# A minibinder for a cyclic nucleotide-binding domain-containing protein

The target was a cyclic nucleotide-binding domain-containing protein from Pseudomonadota.

Target sequence: MSNQPQKNRLLACLPEAEQERLSPHLELVQMHLGQVVYESGVTLEHAYFPIDCIVSLLYVMSDGDSSETAMVGNEGMVGVSLFMGGEATSGRAVVQSDGQAFRLKAIVLKQEFKRSDALQHLLLRYTQALLTQITQTPNCVSKVMHRIPGTDRSISRKW

Starting binder: EKYSKKEAIRIANEYLDKYLENDDLDSDERVEMFAAAVGFVEQILTGVMTEDQISEFFELVDNGASPKELFEYLKKVSPNPDFQKYYDEFLNR

A model of the two together, with the target as the first chain:
């Protein structure tokens, strides 16, 4: 499989050496509308890097069905808990738009996260941006996606 | 002191910036402080923290609490089994 990590814009921000180390471990997978990527409390064994699918992250509120949401497209990843020391999740992830993603085993992500300062800073910055998105209404998804760099990384990194 | 949820999350993001840019933290310590702040934000978002508990968390941060002390606080104030499992994974490493 010819893996081209730059099909995901978050991975494309990495230096080429890191992209080359990850490339053999990236598995191209099809994501289907309504597919549950993970449920709350389940141990994650993979991270996902969307190419042209969109995944919603849902947090279940203490009062029931009220949910804070974020959308993850090719600017980001699903599975940020994996590099923050935990594998359990406090929410769920559901595919909102059909498409492809790269899938990466958790152990490989954790190993590269510890090895690469570039990957660590990139993914922690992404996590911060994702938390900001979660505090907003669903209409704010397009605004957050414009703030998370897909086309102009140099301008966004000044922040 | 009382904090709205939005204000508490904004302040937590300021701490996240500080941790990312702090050259005195080693890599593991930076990640653990980041994880504690994320756990705090998630507990605010899911409605399990009172305003007093939010203030207590910020006091711990201001007083230089270690990541372990922050995780212990978050575990103490959260009855949610999914958060308990998450915090136990950090505390047992």
């Amino acid at each position: 499989m010819s893996n081209q990590p730059q099909k995901n814009r978050l991975l494309a921000c990495l230096p080429e050496a890191e992209q080359e180390r990850l490339s053999p471990h990236l598995e191209l997978v099809q994501m289907h509308l309504g597919q549950v990527v993970y449920e709350s409390g389940v141990t994650l064994e993979h991270a996902y890097f969307p190419i042209d699918c969109i995944v919603s992250l849902l947090y279940v509120m203490s009062d029931g069905d009220s949910s804070e949401t974020a959308m993850v497209g090719n600017e980001g990843m699903v599975g940020v808990s994996l590099f923050m020391g935990g594998e359990a999740t406090s929410g769920r992830a559901v595919v909102q738009s059909d498409g492809q993603a790269f899938r990466l085993k958790a152990i490989v992500l954790k190993q590269e996260f510890k090895r690469s300062d570039a990957l660590q800073h990139l993914l922690l910055r992404y996590t911060q941006a994702l938390l900001t998105q979660i505090t907003q209404t669903p209409n704010c998804v397009s605004k957050v996606m414009h703030r998370i760099p897909g086309t102009d990384r140099s301008i966004s990194r000044k922040w | 002191e009382k904090y709205s949820k939005k204000e508490a999350i904004r302040i937590a993001n300021e701490y996240l910036d500080k941790y990312l840019e702090n050259d005195d933290l080693d890599s593991d310590e930076r990640v653990e402080m980041f994880a504690a702040a994320v756990g705090f934000v998630e507990q605010i978002l899911t409605g399990v923290m009172t305003e007093d508990q939010i203030s207590e968390f910020f006091e711990l941060v201001d007083n230089g609490a270690s990541p372990k002390e922050l995780f212990e606080y978050l575990k103490k104030v959260s009855p949610n089994p999914d958060f308990q499992k998450y915090y136990d994974e950090f505390l047992n490493r």

Nothing was measured experimentally; all structures and binding effects are computational predictions.

## Helices 1 and 2 and their surroundings

The first candidate changed the binder's Leu16, which lay against target Gln128, to Val, and Ala65, a loop residue without steady contact, to Lys. In the prediction, this rendered the binder far less sticky. No reliable pose emerged to explain why, and the starting design remained the parent, the best design so far.

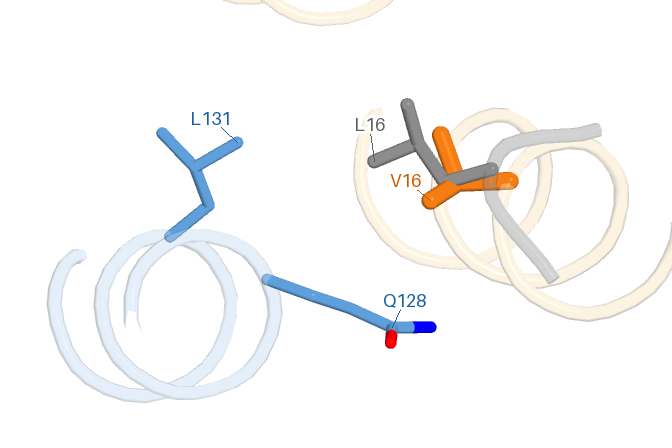
Leu16 to Val near target Gln128 and Leu131, with the old side chain gray, the new one orange and target residues blue. Only one of the repeated predictions is pictured each time, with dashes for its possible hydrogen bonds; some don't hold up in repeat predictions, and the text doesn't count them.

The second candidate changed Asp17 (salt-bridged to target Arg125, hydrogen-bonded to Gln128) to Lys, Phe34 (against target Met84, Leu124 and Thr127) to Ile, Phe83 (against target Ser90) to Met, and noncontacting Glu51 to Asn. These changes likely disfavored complex formation. The binder docked differently, with Lys17 on target Trp159, so no single side chain could be blamed.

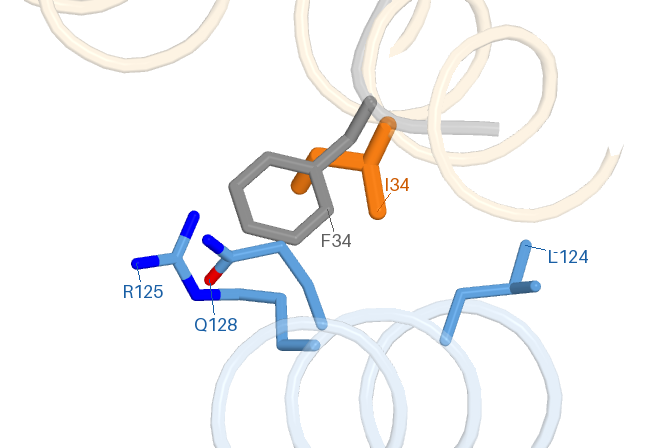
Phe34 to Ile near target Leu124, Arg125 and Gln128.

From the same parent came Asp17 to Asn, Phe34 to Asn, Phe83 to Tyr, and Glu42 to Tyr; Glu42 had hydrogen-bonded to target Tyr59 and Ser90. With these changes, the target was predicted to be held far more weakly. No pose was dependable, but losing Glu42's bonds and putting polar Asn against a greasy patch were plausible costs.

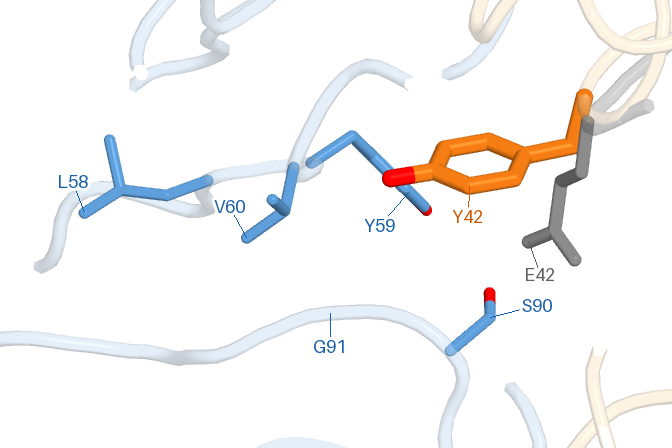
Glu42 to Tyr near target Tyr59 and Ser90.

Glu42 to Tyr was next combined with Asp17 to Leu, Ile9 (against target Thr135) to Thr, and Tyr86 (against target Gly86) to Arg. The modelled binder became far less sticky, again without a credible pose. The shared change cast suspicion on Tyr42 without isolating it.

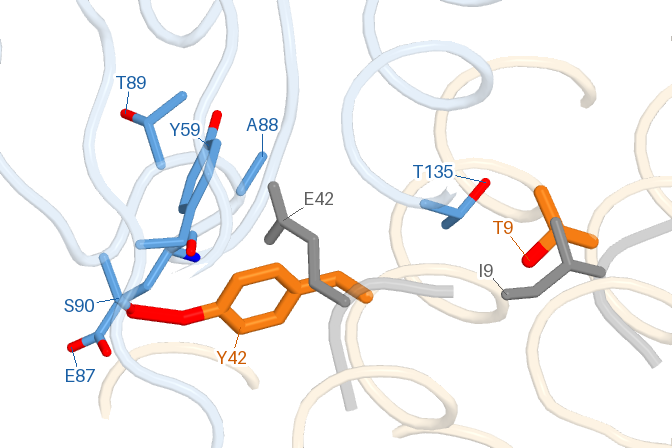
Glu42 to Tyr and Ile9 to Thr near target Tyr59, Ser90 and Thr135.

Another candidate revisited Leu16 to Val and Phe34 to Ile, both facing the target's helices, adding Tyr86 to Ile and noncontacting Lys6 to Ile. The set likely favored complex formation and became the parent. In a shifted pose, Val16 kept target Gln128, Ile34 kept Met84 and Leu124, and Ile86 reached Ala88, Thr89 and Ser90. Compact branched side chains may have seated better together. Val16 and Ile34 had both appeared in weaker candidates, so context evidently mattered.

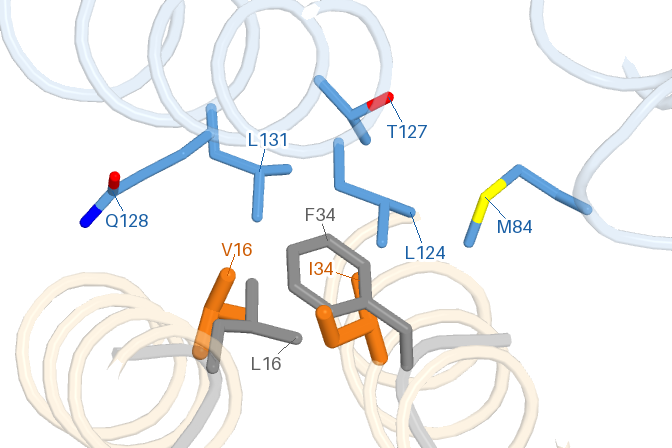
Phe34 to Ile and Leu16 to Val near target Met84, Leu124 and Gln128.

## The interface's middle and rim

This parent received Glu21 (salt-bridged to target Arg125) to Gly, Val41 (against target Leu131) to Thr, Leu45 (against target Tyr59 and Ile134) to Met, and Ile86 to Leu. The predicted hold on the target was far weaker, with no trustworthy pose. Glycine can destabilize a helix, and Thr may have suited hydrophobic Leu131 poorly.

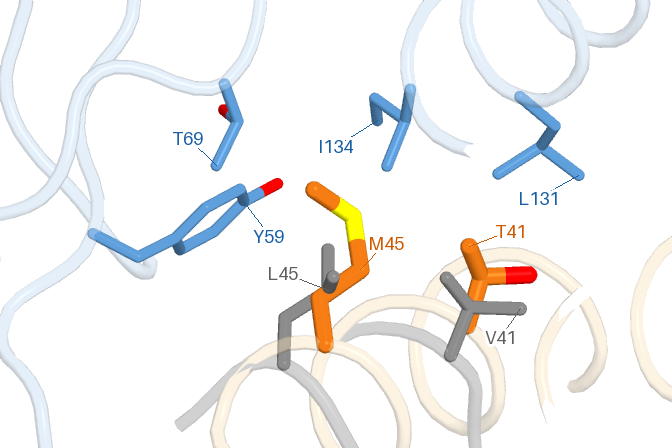
Leu45 to Met and Val41 to Thr near target Tyr59, Leu131 and Ile134.

Glu21 was then changed to Gln, along with Phe90, which grazed target Met84 and Gly85, to Ser. The computed binder was about as sticky as before, and the parent stayed. Gln21 only brushed Arg125, while binder Ile6 and Arg10 gained contact with target Thr135. The salt bridge and the aromatic ring seemed dispensable, unless those gains compensated.

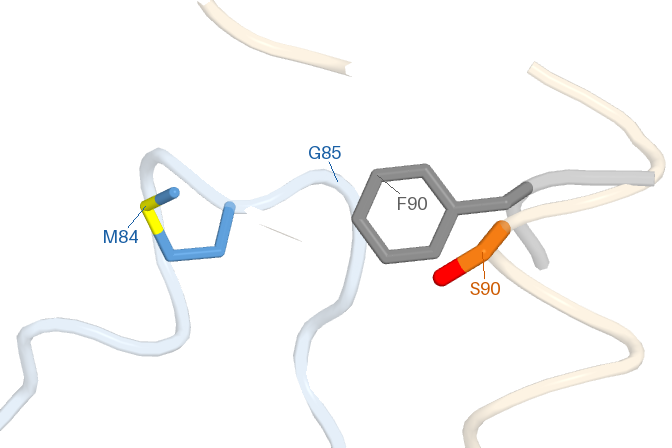
Phe90 to Ser near target Met84 and Gly85.

The next candidate changed Asp82, hydrogen-bonded to target Ser40, to Phe, and Val16, against target Gln128, back to Leu. It also changed noncontacting Ile11 to Arg and Gly39 to Ala. This likely disfavored complex formation strongly. Phe82 spread across target Gly41 and Ala88 through Ser90, but the pose shifted and Glu42 lost its bond to Tyr59. The ring may have displaced better interactions.

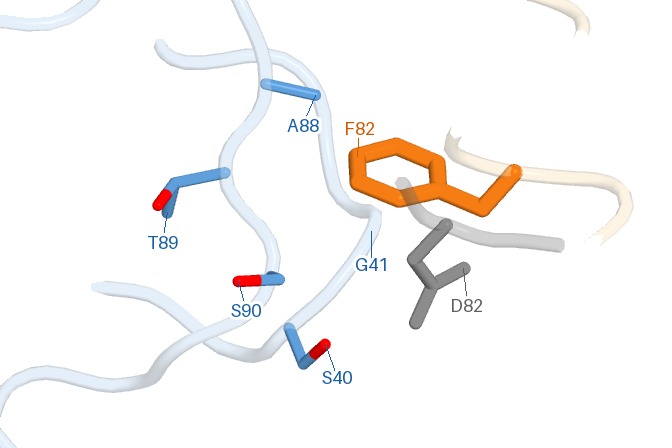
Asp82 to Phe near target Ser40, Gly41 and Ala88.

Val16 to Ile was paired with Glu42 to Arg, at the position bonded to target Tyr59 and Ser90. The target was expected to be held more weakly. Ile16 still met Gln128, whereas Arg42 only skimmed Glu42's partners. A carboxylate accepts hydrogen bonds from hydroxyls and arginine does not, making position 42 the likelier cause.

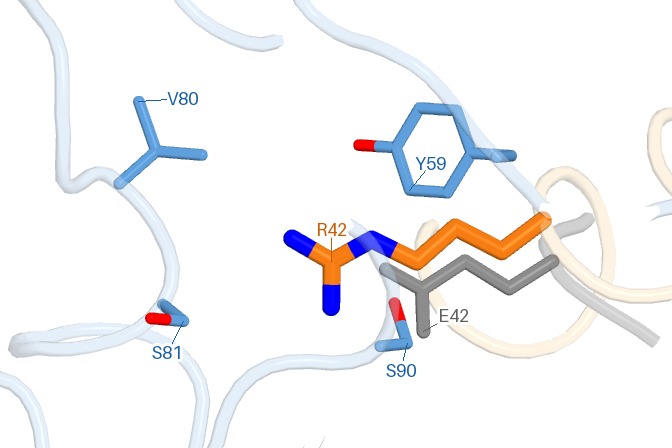
Glu42 to Arg near target Tyr59 and Ser90.

## Helix 5 and the target's loops

One candidate changed Phe83, against target Ser90, to Ile, and Glu89, hydrogen-bonded to the backbone of target Glu87 and Ala88, to Gln. In the model, this rendered the binder less sticky. Ile83 kept its contact, but Gln89 lost those bonds and the pose moved. A neutral amide may have gripped backbone NH groups less well than a carboxylate.

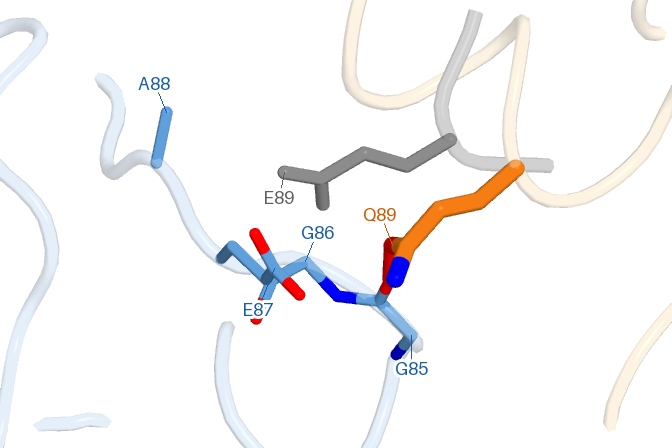
Glu89 to Gln near target Glu87 and Ala88.

The same positions then took Phe83 to Asn and Glu89 to Met, with Arg10 (grazing target Thr135) to Gln and Arg93 (grazing target Met84 through Gly86) to Ser. Complex formation was likely much disfavored. Gln10 settled against Thr135, but Asn83 and Met89 made only glancing contact and Ser93 nothing steady, suggesting that helix 5 had loosened.

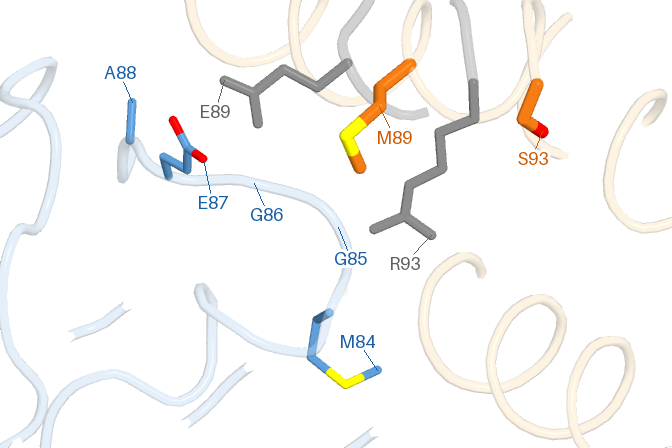
Glu89 to Met and Arg93 to Ser near target Gly86, Glu87 and Ala88.

Lys85, bonded to target Gly41's backbone and resting on Ala88, was changed to Arg, alongside Arg93 to Glu, Glu21 (target Arg125's partner) to Lys, and Val41 (against target Leu131) to Ser. The modelled hold was far weaker. Arg85 lost the bond and Ser41 scarcely reached Leu131, while Lys21 may have been repelled by Arg125.

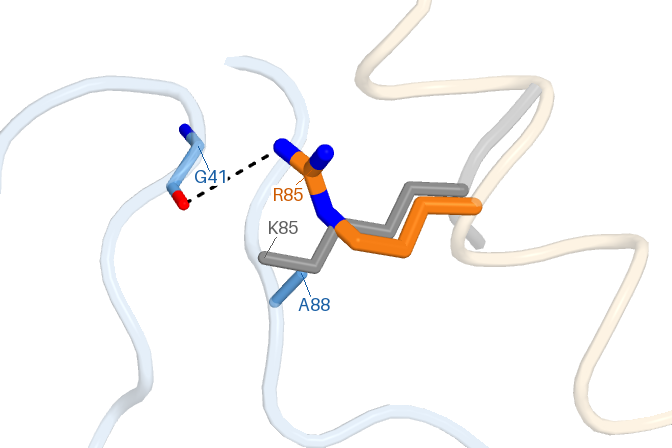
Lys85 to Arg near target Gly41 and Ala88.

## Helix 2 and its neighbors

The following candidate changed Ile34 (against target Met84 and Leu124) to Gln, Thr46 (against target Tyr59, bonded to Ser62) to Ala, Ile86 (on the target's Ala88 loop) to Lys, and noncontacting Asp28 to Glu. The predicted binder was far less sticky. Gln34 gained a bond to Leu124's backbone, but Ala46 and Lys86 made little contact, and Glu42 left Tyr59. The new bond apparently could not offset those losses.

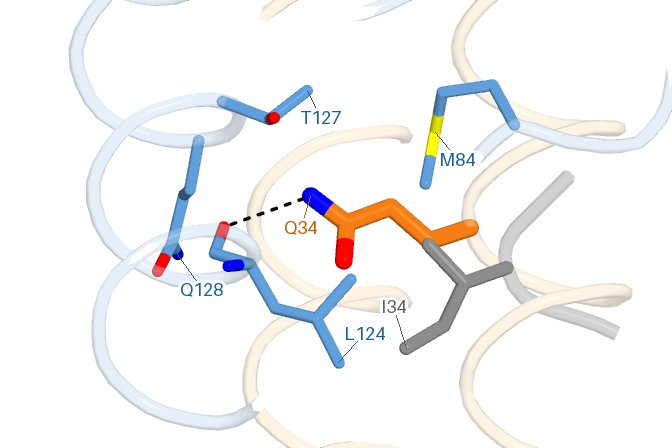
Ile34 to Gln near target Met84, Leu124 and Thr127.

Val31, against target Phe113, was changed to Phe, together with Asp82 to Asn, Phe83 to His and Lys85 to Tyr, which had contacted target Ser40, Ser90 and Gly41 respectively. This likely disfavored complex formation strongly. Without a reliable pose, crowding by the new rings remained a guess.

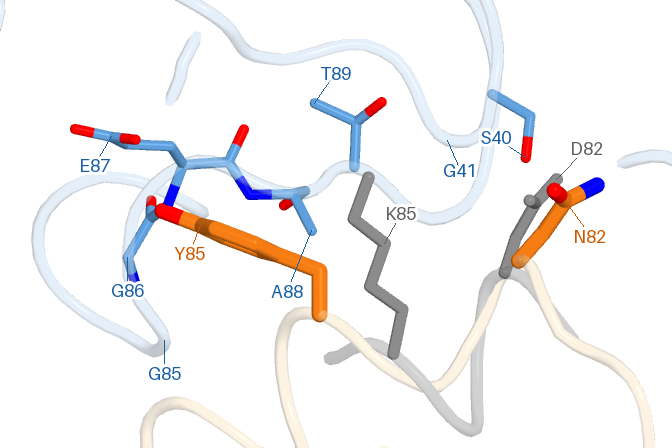
Asp82 to Asn and Lys85 to Tyr near target Ser40, Gly41 and Ala88.

Next came Ala35 (against target Met84) to Leu, Val38 (grazing target Met84, Thr127 and Leu131) to Trp, Val48 (grazing target Ser62) to Tyr, and Ile86 (on the Ala88 loop) to Leu. The target was predicted to be held far more weakly. Trp38 made broad contact, but Ile34 left Met84, Leu45 left Tyr59, and Leu86 only brushed the loop. The added bulk may have levered helix 2 out of place.

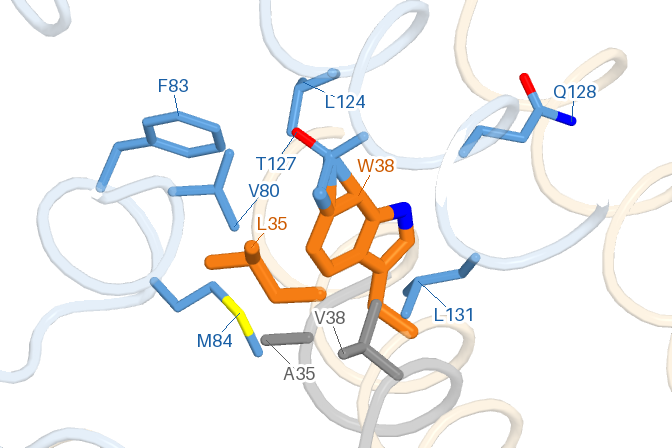
Val38 to Trp and Ala35 to Leu near target Met84, Thr127 and Leu131.

## Helix 1 and the end of helix 2

Asp17, still paired with target Arg125 and Gln128, was changed to Asn, and noncontacting Glu14 to Lys. In the prediction, this rendered the binder stickier, and it became the parent. In a shifted pose, Asn17 hydrogen-bonded to both partners and lay against Gln128. A negative charge seemed unnecessary there, although either change could have supplied the gain.

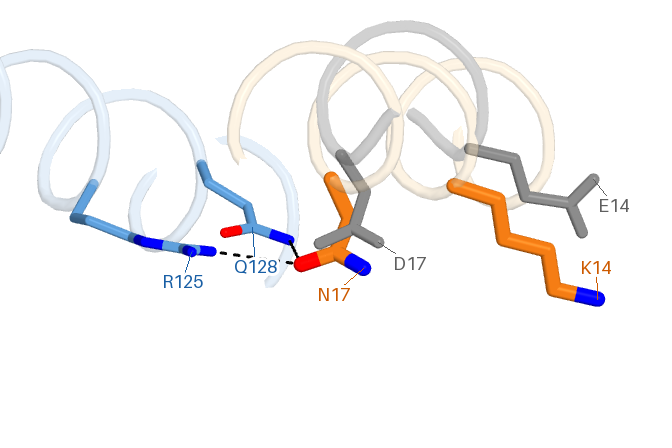
Asp17 to Asn and Glu14 to Lys near target Arg125 and Gln128.

That parent received Asn17 to Lys, Thr46 (against target Tyr59) to Leu, Phe83 (against target Ser90) to Met, and noncontacting Glu1 to Gln. These changes likely favored complex formation and were kept. Lys17 rested on Gln128 without the hydrogen bonds, and Met83 stayed on Ser90. Leu46 lay against Tyr59 and made a backbone bond with target Ser62. Its hydrophobic side chain may have suited the ring, though its effect was not isolated.

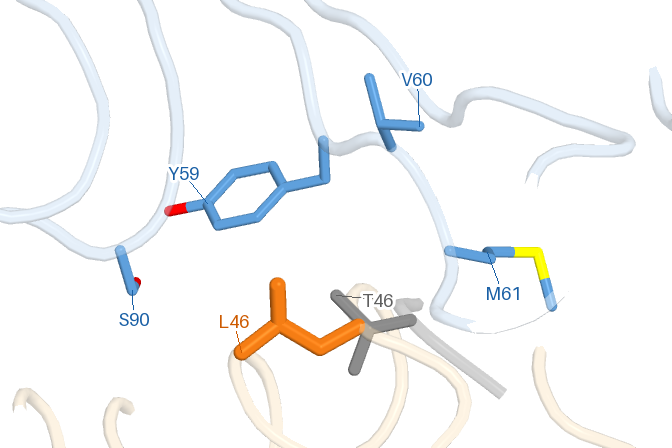
Thr46 to Leu near target Tyr59, Val60 and Met61.

## The whole interface

This last candidate was the best overall, predicted to bind far better than the start, in a well-defined pose.

Final binder: QKYSKIEAIRIANKYVKKYLENDDLDSDERVEMIAAAVGFVEQILLGVMTEDQISEFFELVDNGASPKELFEYLKKVSPNPDMQKIYDEFLNR

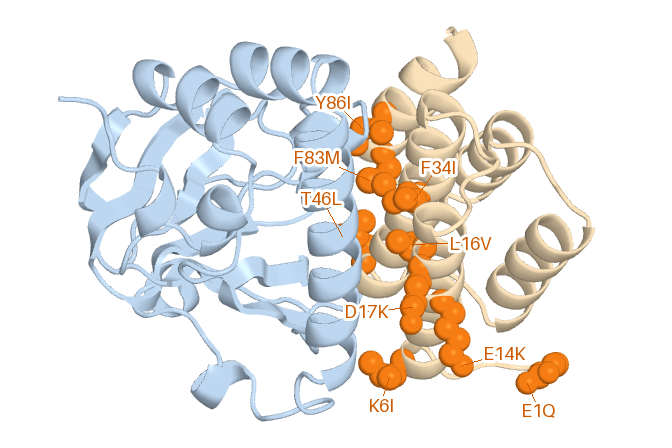
The final complex, with the target pale blue, the binder pale orange and side chains that differ from the start as orange spheres.

The predictions favored modest hydrophobic side chains along binder helix 2: Val31, Ile34, Ala35, Val38 and Val41 against target Phe113, Met84, Leu124 and Leu131, then Leu45 and Leu46 against Tyr59. They also favored Glu42, bonded to target Tyr59 and Ser90.

On helix 1, they favored Val16 and Leu20 against the target helix bearing Gln128, while neither salt bridge to Arg125 appeared essential. On helix 5, they favored Met or Phe at 83 and Ile at 86, with Asp82, Lys85 and Glu89 retained.

Candidates that replaced Glu42 or Glu89, made 34 or 41 polar, or put large rings at 31, 38 or 82 all fared worse in the predictions. Those changes came in groups, so they are best treated as risks to avoid rather than established causes.